Nanobody design against a bacterial VWA domain-containing protein

The target is a bacterial protein containing a von Willebrand factor A (VWA) domain, and the sequence may be just one domain of it: MAGQGMGEYCVDIVMCIDATGSMAPIIDEVKKNAISFYEKFIESMEENDKEVETLRIKVIAFRDYGCDSEPMIESQFFTLPEGNDEFRAFVNGIEAKGGGDTPENALEAIALALKSDWTTGGAKRRHVILVFSDAPALPLGARASSSSYPSGMPADIAQLGAWWEATDQTLGSNYQAKAGRLVAFVPNAEPWTELQAWNRYWPAFSPAGTGLPDVDIQSAIDLVVGSF

The site combines a strand with exposed backbone, hydrophobic side chains, and neighbouring loops and helices. The binder starts as this nanobody: QVQLVESGGGMVQPGGSLRLSCAASGFSLSNYMMSWVRRAPGKGPEWVSVINPAGTSKSYADSVEGRFTISRDNAKNTLYLQMNSLKPEDTALYYCARIEWTAGGSLKYYWGQGTQVTVSS

Co-folded model of the target and the binder:
């Protein structure tokens, strides 16, 4: 519905997916919905009387810098719907492997997401980080001695929080705090509980001891849109 | 037994204010995202506002932004909606809702009974 609103949304979503073996159902759900993702997103926005000018999606598949040859796999932004096939191809290349309930480098994935080439266009912008994980996260820097560990990571969760609020210039990207939304499908465990001190953080905590074997992509989209 | 009980509705003139409360029992409010949803006569449900478990993040429908404030007092197990500058189009039955992620992979809403807000001159 084209209403008399303030303009159209330019939405960037960075999807951070824990790519361990227990996350296979979630990776499969994303694969199955990659082509229809744009349409589902537009429908959810329209149900909330919001118009979309652009939708871009980027994927970061994360594991453990200390254990894996592919601890962090990052795509570019795909502009949807034109980039639907490229988005699907990237997700199809993600293997769900490794230990299920061991902590992973999820906080580094969030840091890398913040460093993305976020849109500065449009009347309204949303810089969305969408996280799927069934485990606690390793503390920032716990794997800093690994040869694959990237330079320029925040030192601790307090500095990552300053990046999230765009008050620490070491971030160096065009991320805008007012546009930022962190939406997380994660266990009720550290550090996901500690992040509740952050503004614009929307955790959907999984029940204790159940893992996160399934995700309904429509529910994820609806929570993202509801955070706007 | 999980319960959500809304209160604070009533009749008010345009431009007036009301404060809605939602008393939760049978669970800890602090573990959940909470929402206000309204249903105007002859219309389907309309999302009004949502607040994260800690109360540090809040989001509003465009139609109420700047006029309504969602808040929570987790120690009292209570959710609030402060409604200022009320308009006739705000007339509705207002529901408190608990949002939870289920083991089946869906978000679910658990609803209260609602409290009626009527804005008329």
């Amino acid at each position: 519905m084209a209403g008399q609103g303030m303009g159209e949304y330019c939405v960037d979503i960075v999807m951070c997916i824990d790519a361990t073996g227990s996350m296979a159902p979630i990776i499969d759900e994303v694969k199955k919905n990659a082509i229809s993702f744009y349409e589902k997103f537009i429908e959810s926005m329209e149900e909330n009387d919001k118009e979309v000018e652009t939708l871009r999606i980027k994927v970061i598949a994360f594991r453990d810098y200390g254990c894996d040859s592919e601890p962090m796999i990052e795509s570019q932004f795909f502009t949807l719907p034109e980039g639907n096939d490229e988005f699907r191809a990237f997700v199809n290349g993600i293997e769900a492997k490794g230990g299920g309930d061991t902590p992973e480098n999820a906080l580094e994935a969030i840091a890398l997401a913040l460093k993305s080439d976020w849109t500065t266009g449009g009347a309204k912008r949303r810089h969305v980080i969408l996280v799927f994980s069934d485990a606690p996260a390793l503390p920032l820097g716990a794997r800093a001695s690994s040869s694959s560990y990237p330079s320029g990571m925040p030192a601790d969760i307090a500095q990552l929080g300053a990046w999230w609020e765009a008050t620490d210039q070491t971030l160096g990207s065009n991320y805008q705090a007012k546009a930022g939304r962190l939406v997380a499908f994660v266990p009720n465990a550290e550090p996901w509980t500690e992040l509740q001190a952050w503004n614009r953080y929307w955790p959907a905590f999984s029940p204790a001891g159940t893992g996160l074997p399934d995700v309904d992509i429509q529910s994820a989209i609806d929570l993202v849109v509801g955070s706007f | 037994q999980v319960q959500l009980v809304e209160s604070g509705g009533g009749m008010v003139q345009p431009g007036g204010s009301l404060r809605l409360s939602c008393a939760a029992s049978g669970f800890s409010l602090s573990n959940y995202m909470m929402s206000w949803v309204r249903r105007a006569p002859g219309k389907g449900p309309e999302w009004v506002s949502v607040i994260n478990p800690a109360g540090t993040s809040k989001s509003y429908a465009d139609s109420v932004e700047g006029r309504f404030t969602i808040s929570r007092d987790n120690a009292k197990n209570t959710l609030y909606l402060q409604m200022n500058s009320l308009k006739p189009e705000d007339t509705a039955l207002y529901y408190c809702a608990r949002i939870e992620w289920t083991a089946g992979g869906s978000l679910k809403y658990y609803w209260g009974q609602g409290t009626q807000v009527t804005v008329s001159s």

Numbering is sequential along each chain rather than by an antibody scheme. All structures and outcomes are computational estimates, and none has been measured. Each trial swaps binder residues in the current lead, the best design so far, and is compared with it.

Q: The binder's Pro53, in CDR2, rests against target Pro203. What does P53A do?

A: It underperforms in silico and is dropped. The complex cannot be modelled confidently, so contacts offer no explanation.

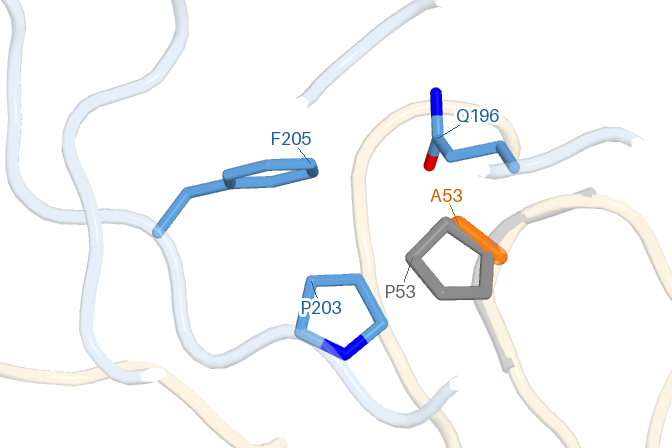
P53A near target Gln196, Pro203 and Phe205, with the old side chain gray, the new one orange and the target blue. In every panel, a dashed line is a polar contact in that particular model; the description keeps to bonds found in a majority of the models.

Q: Ser57 in CDR2 hydrogen-bonds to the target backbone at Arg200 and Tyr201 and lies against Arg200 and Trp202. How does S57R fare?

A: Predicted affinity decreases sharply, and serine stays. No reliable pose emerges, but arginine may be too large for a position so near the target backbone.

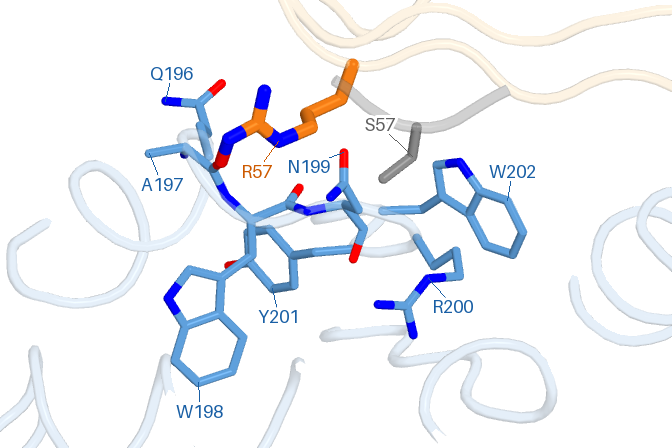
S57R beside the target stretch from Gln196 to Trp202.

Q: In CDR3, Ala103 grazes target Pro213 and Gly104 grazes Asp214. What about A103S with G104S?

A: The pair scores above the start and becomes the current lead. Both serines remain peripheral, but binder Trp101 gains a hydrogen bond to the backbone of target Asp214. Either swap may help by adjusting the loop's shape.

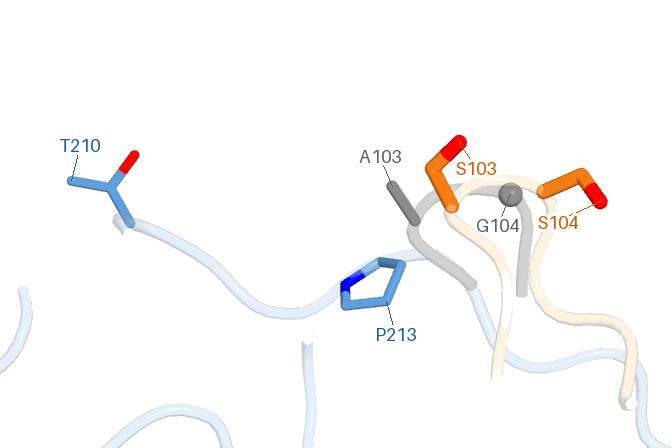
A103S and G104S with target Thr210 and Pro213.

Q: Binder Ser103 brushes target Pro213 and Asp214, while Ser106 brushes Asp216 and Ser219. What follows from S103V with S106Y?

A: The pair is expected to reduce affinity and is dropped. Valine meets target Thr210 and tyrosine lies against Asp216, so closer contact alone does not ensure a gain.

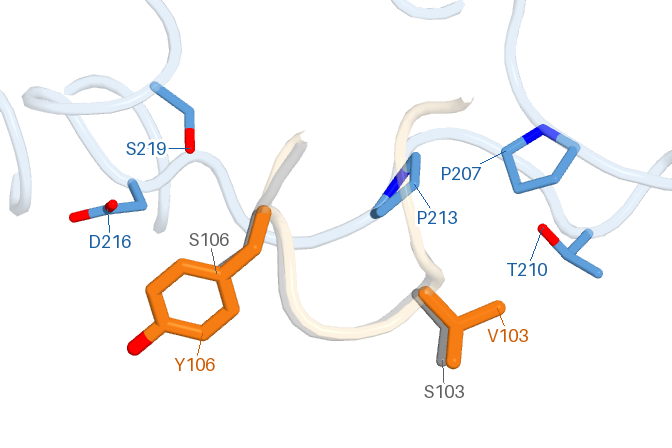
S103V and S106Y with target Pro207, Thr210, Pro213, Asp216 and Ser219.

Q: Trp101 in CDR3 covers target Phe185, Ala204, Phe205, Ser206, Pro213 and Val215, and bonds to the Asp214 backbone. What does W101L do?

A: It outperforms the current lead in silico and is kept. Leucine still reaches target Phe185, Ala204, Pro213 and Val215, and binder Ser106 gains a hydrogen bond to target Asp216. A smaller hydrophobic side chain may satisfy this nonpolar patch while letting the loop settle.

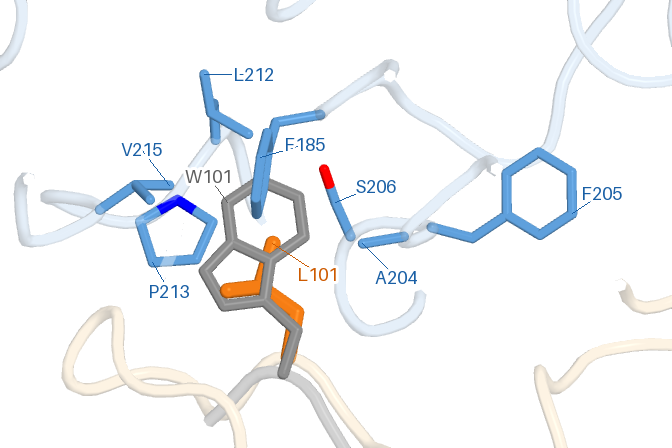
W101L among target residues including Phe185, Ala204, Pro213 and Val215.

Q: Binder Ser103 now skims target Pro207 and Pro213. How does S103T compare?

A: Predicted affinity is essentially unchanged, so serine stays. Threonine, with its extra methyl group, leans on target Pro207 to no evident benefit.

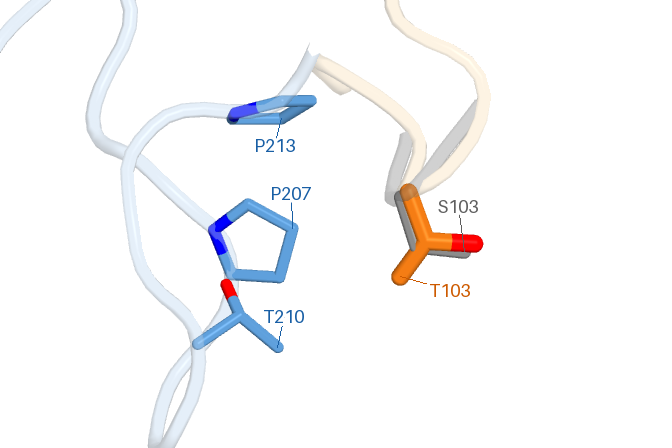
S103T with target Pro207, Thr210 and Pro213.

Q: Binder Thr102 has only glancing contact with the same two target prolines. What about T102N?

A: It scores about level and is not adopted. Asparagine is just as loosely engaged, which probably explains the tie.

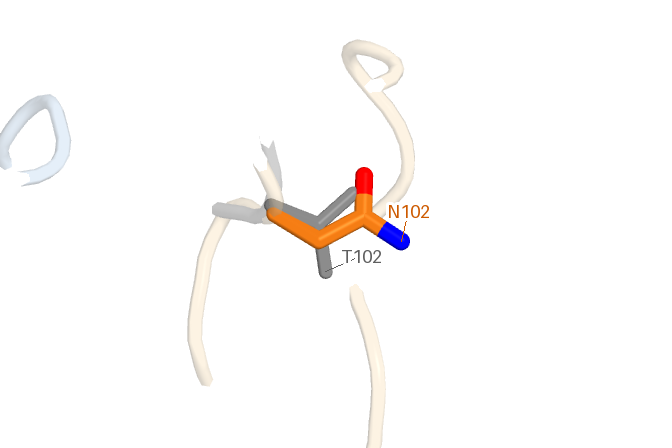
T102N, with no target residue near enough to draw.

Q: Binder Ser104 sits at the fringe of target Pro213 and Asp214. What does S104R bring?

A: Little changes in silico, and the current lead stands. Arginine remains at the fringe, forming no salt bridge despite the nearby aspartate.

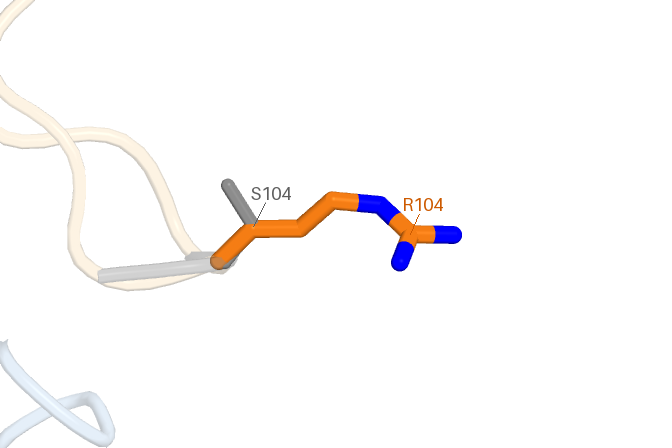
S104R, with no target residue within drawing range.

Q: Binder Ala54 touches target Gln196, and binder Ser106 hydrogen-bonds to target Asp216. How do A54V and S106K fare together?

A: They score far below the current lead and are dropped. Valine keeps the Gln196 contact, but lysine only grazes target Ser219, and binder Leu101 loses target Pro213 and Val215. A loosened CDR3 is a plausible cause, though neither swap is tested alone.

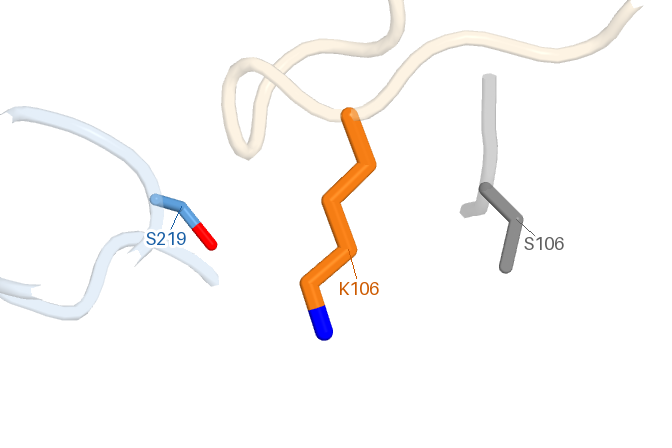
S106K near target Ser219, with the old binder laid onto the new pose.

Q: Asn31 in CDR1 lightly touches target Asn188 and Phe205, while binder Ser57 holds the target backbone at Arg200 and Tyr201. What about N31G with S57Y?

A: The pair is far inferior by the score and is discarded. Its pose is uncertain. Bulk at position 57 is again a suspect, although the glycine may contribute.

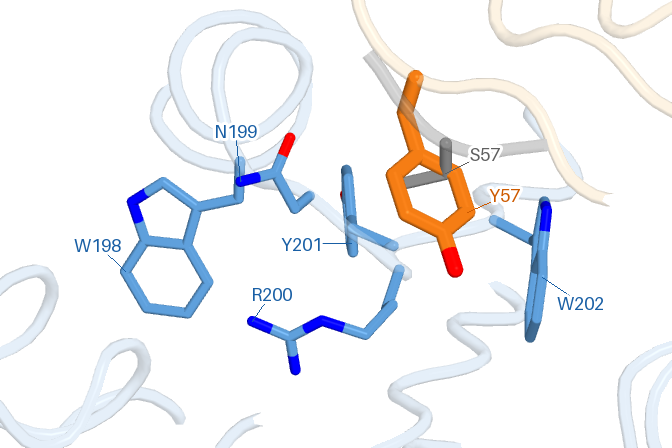
S57Y beside target Trp198 through Trp202.

Q: Binder Gly105 makes a backbone-to-backbone hydrogen bond with target Asp216. Binder Leu107 contacts target Ser219 and Leu223, its backbone bonding to Ser219. What do G105E and L107I do?

A: Predicted affinity decreases greatly, and neither is kept. Isoleucine preserves the leucine's contacts, whereas glutamate has no stable partner. The lost backbone bond suggests that this turn needs glycine's small size or flexibility.

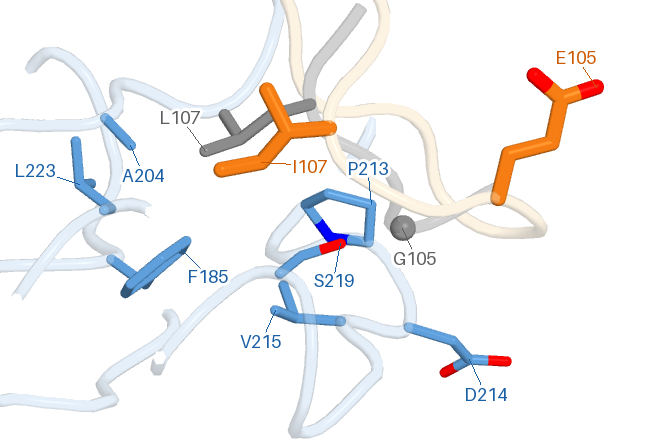
G105E and L107I with target residues including Phe185, Asp214, Ser219 and Leu223.

Q: Binder Ser57 bonds to target Arg200 and Tyr201, and binder Thr102 skims target Pro207 and Pro213. How does S57T with T102M compare?

A: It underperforms in silico and is dropped. Threonine keeps both bonds and adds one to the backbone of target Trp198, while methionine stays peripheral. However, binder Ser59 loses its bond to the backbone of target Gly226, so even one extra methyl may disturb how CDR2 sits.

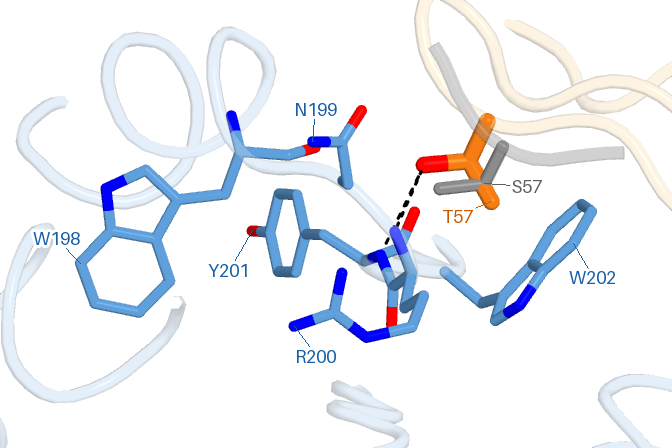
S57T beside target Trp198 through Trp202.

Q: Binder Pro53 still rests on target Pro203. What does P53Q do?

A: It is expected to enhance affinity and joins the current lead. Glutamine keeps the contact and hydrogen-bonds to the Pro203 backbone. Neither proline nor alanine has a side chain that can donate such a bond, which may explain the preference.

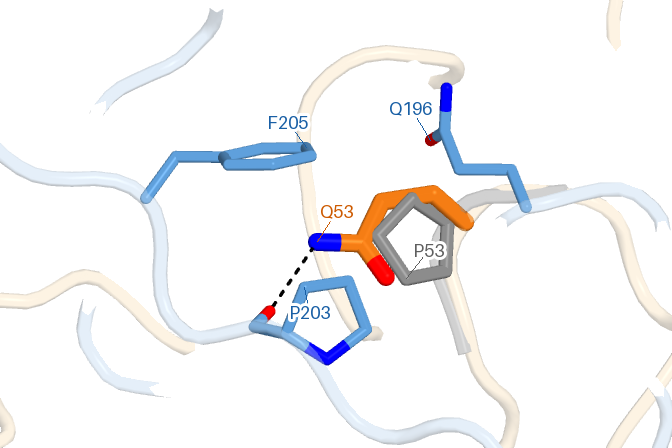
P53Q with target Gln196, Pro203 and Phe205.

Q: Leu29 in CDR1 has no lasting target contact, and binder Ala54 now only grazes target Gln196. What about L29F with A54V?

A: The pair is superior by the score and is carried forward. Phenylalanine stays off the interface, valine sits against Gln196, and binder Thr56 gains contact with target Ala197. A snugger CDR2 edge or an internal effect of phenylalanine could be responsible. Valine's presence here also points to S106K as the likelier cause of the earlier loss.

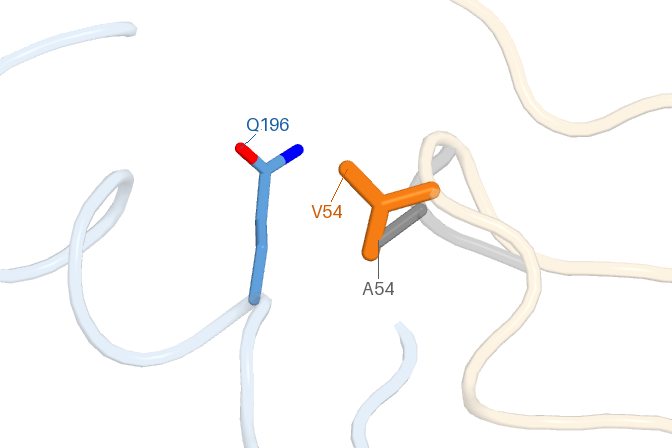
A54V with target Gln196.

Q: Binder Ser106 hydrogen-bonds to target Asp216, while binder Lys108 has no consistent target partner. How do S106R and K108E fare?

A: Predicted affinity increases, and both are kept. Arginine lies against Asp216 in place of the hydrogen bond, and glutamate stays unengaged. Binder Leu101 trades target Pro213 and Val215 for Phe205 and Ser206. Arginine may suit the acidic neighbour, but the earlier lysine result argues against charge alone, and the credit cannot be divided between the swaps.

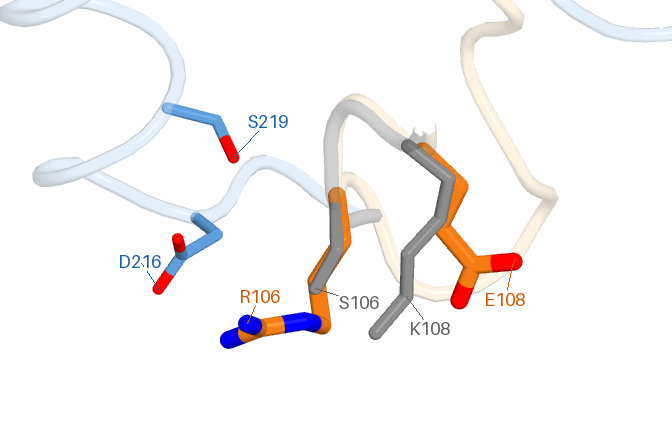
S106R and K108E with target Asp216 and Ser219.

Q: Met33 in CDR1 contacts target Ala204 and Leu223, and binder Ser57 retains its bonds to the target backbone. What follows from M33L with S57R?

A: The design scores far below the current lead and is dropped. The pose shifts, with leucine touching target Trp202 and Leu223. Arginine contacts target Trp202 and bonds to the Phe228 backbone, but approaches the like-charged Arg181. Binder Gln53 loses target Phe205, and binder Thr56 loses target Gln196 and Ala197. Arginine probably displaces CDR2, consistent with its result alone.

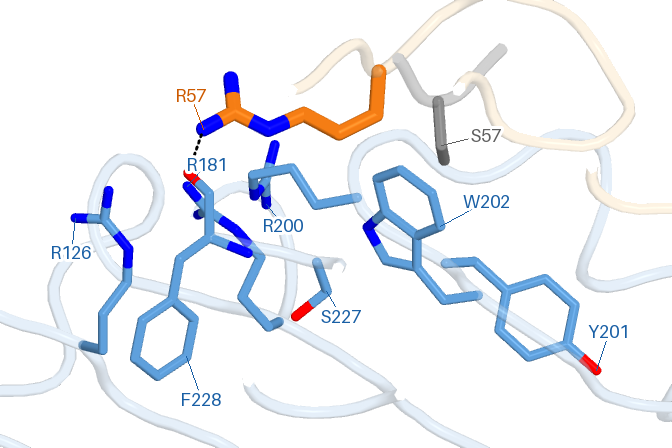
S57R with target residues including Arg181, Arg200, Trp202 and Phe228.

Q: Binder Ser57 sits against target Arg200 through Trp202, and binder Leu107 against target Phe185, Ser219 and Leu223. What about S57L with L107V?

A: The pair is expected to reduce affinity greatly and is dropped. No dependable pose is available. Leucine lacks serine's hydroxyl and valine has a shorter reach, so either could contribute.

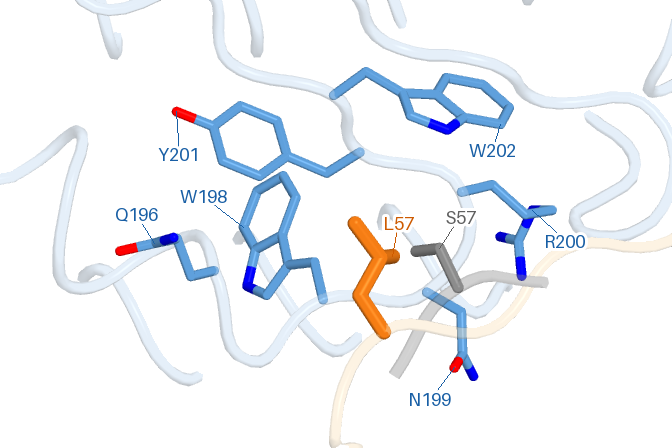
S57L beside target Gln196 and Trp198 through Trp202.

The best design carries L29F, P53Q, A54V, W101L, A103S, G104S, S106R and K108E. It scores far above the start, with a confidently predicted interface. Its sequence is: QVQLVESGGGMVQPGGSLRLSCAASGFSFSNYMMSWVRRAPGKGPEWVSVINQVGTSKSYADSVEGRFTISRDNAKNTLYLQMNSLKPEDTALYYCARIELTSSGRLEYYWGQGTQVTVSS

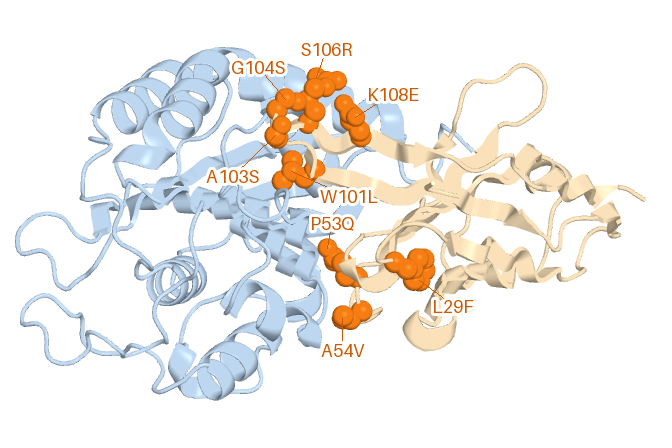
The final complex, with the target pale blue, the binder pale orange and the side chains that differ from the start as orange spheres.

The predictions favor a CDR2 that hydrogen-bonds to the target backbone between Gln196 and Pro203, using the binder's polar Asn52, Gln53, Thr56 and Ser57. Position 57 appears to need a small serine, since every design replacing it scores lower. Around these, binder Val50 and Ser59 contact target Trp202, binder Val54 meets target Gln196, and framework Asp62 forms a salt bridge with target Lys50.

They also favor aliphatic side chains, the binder's Met33, Leu101 and Leu107, over the target's Phe185, Ala204 and Leu223 patch, with leucine preferred to tryptophan at 101. Beside target Asp216, paired swaps support binder Gly105 and Arg106. The computed results argue against bulk at 57, alanine at 53 and, less certainly, glutamate at 105 or lysine at 106, while single swaps at the peripheral binder positions 102 to 104 make little difference.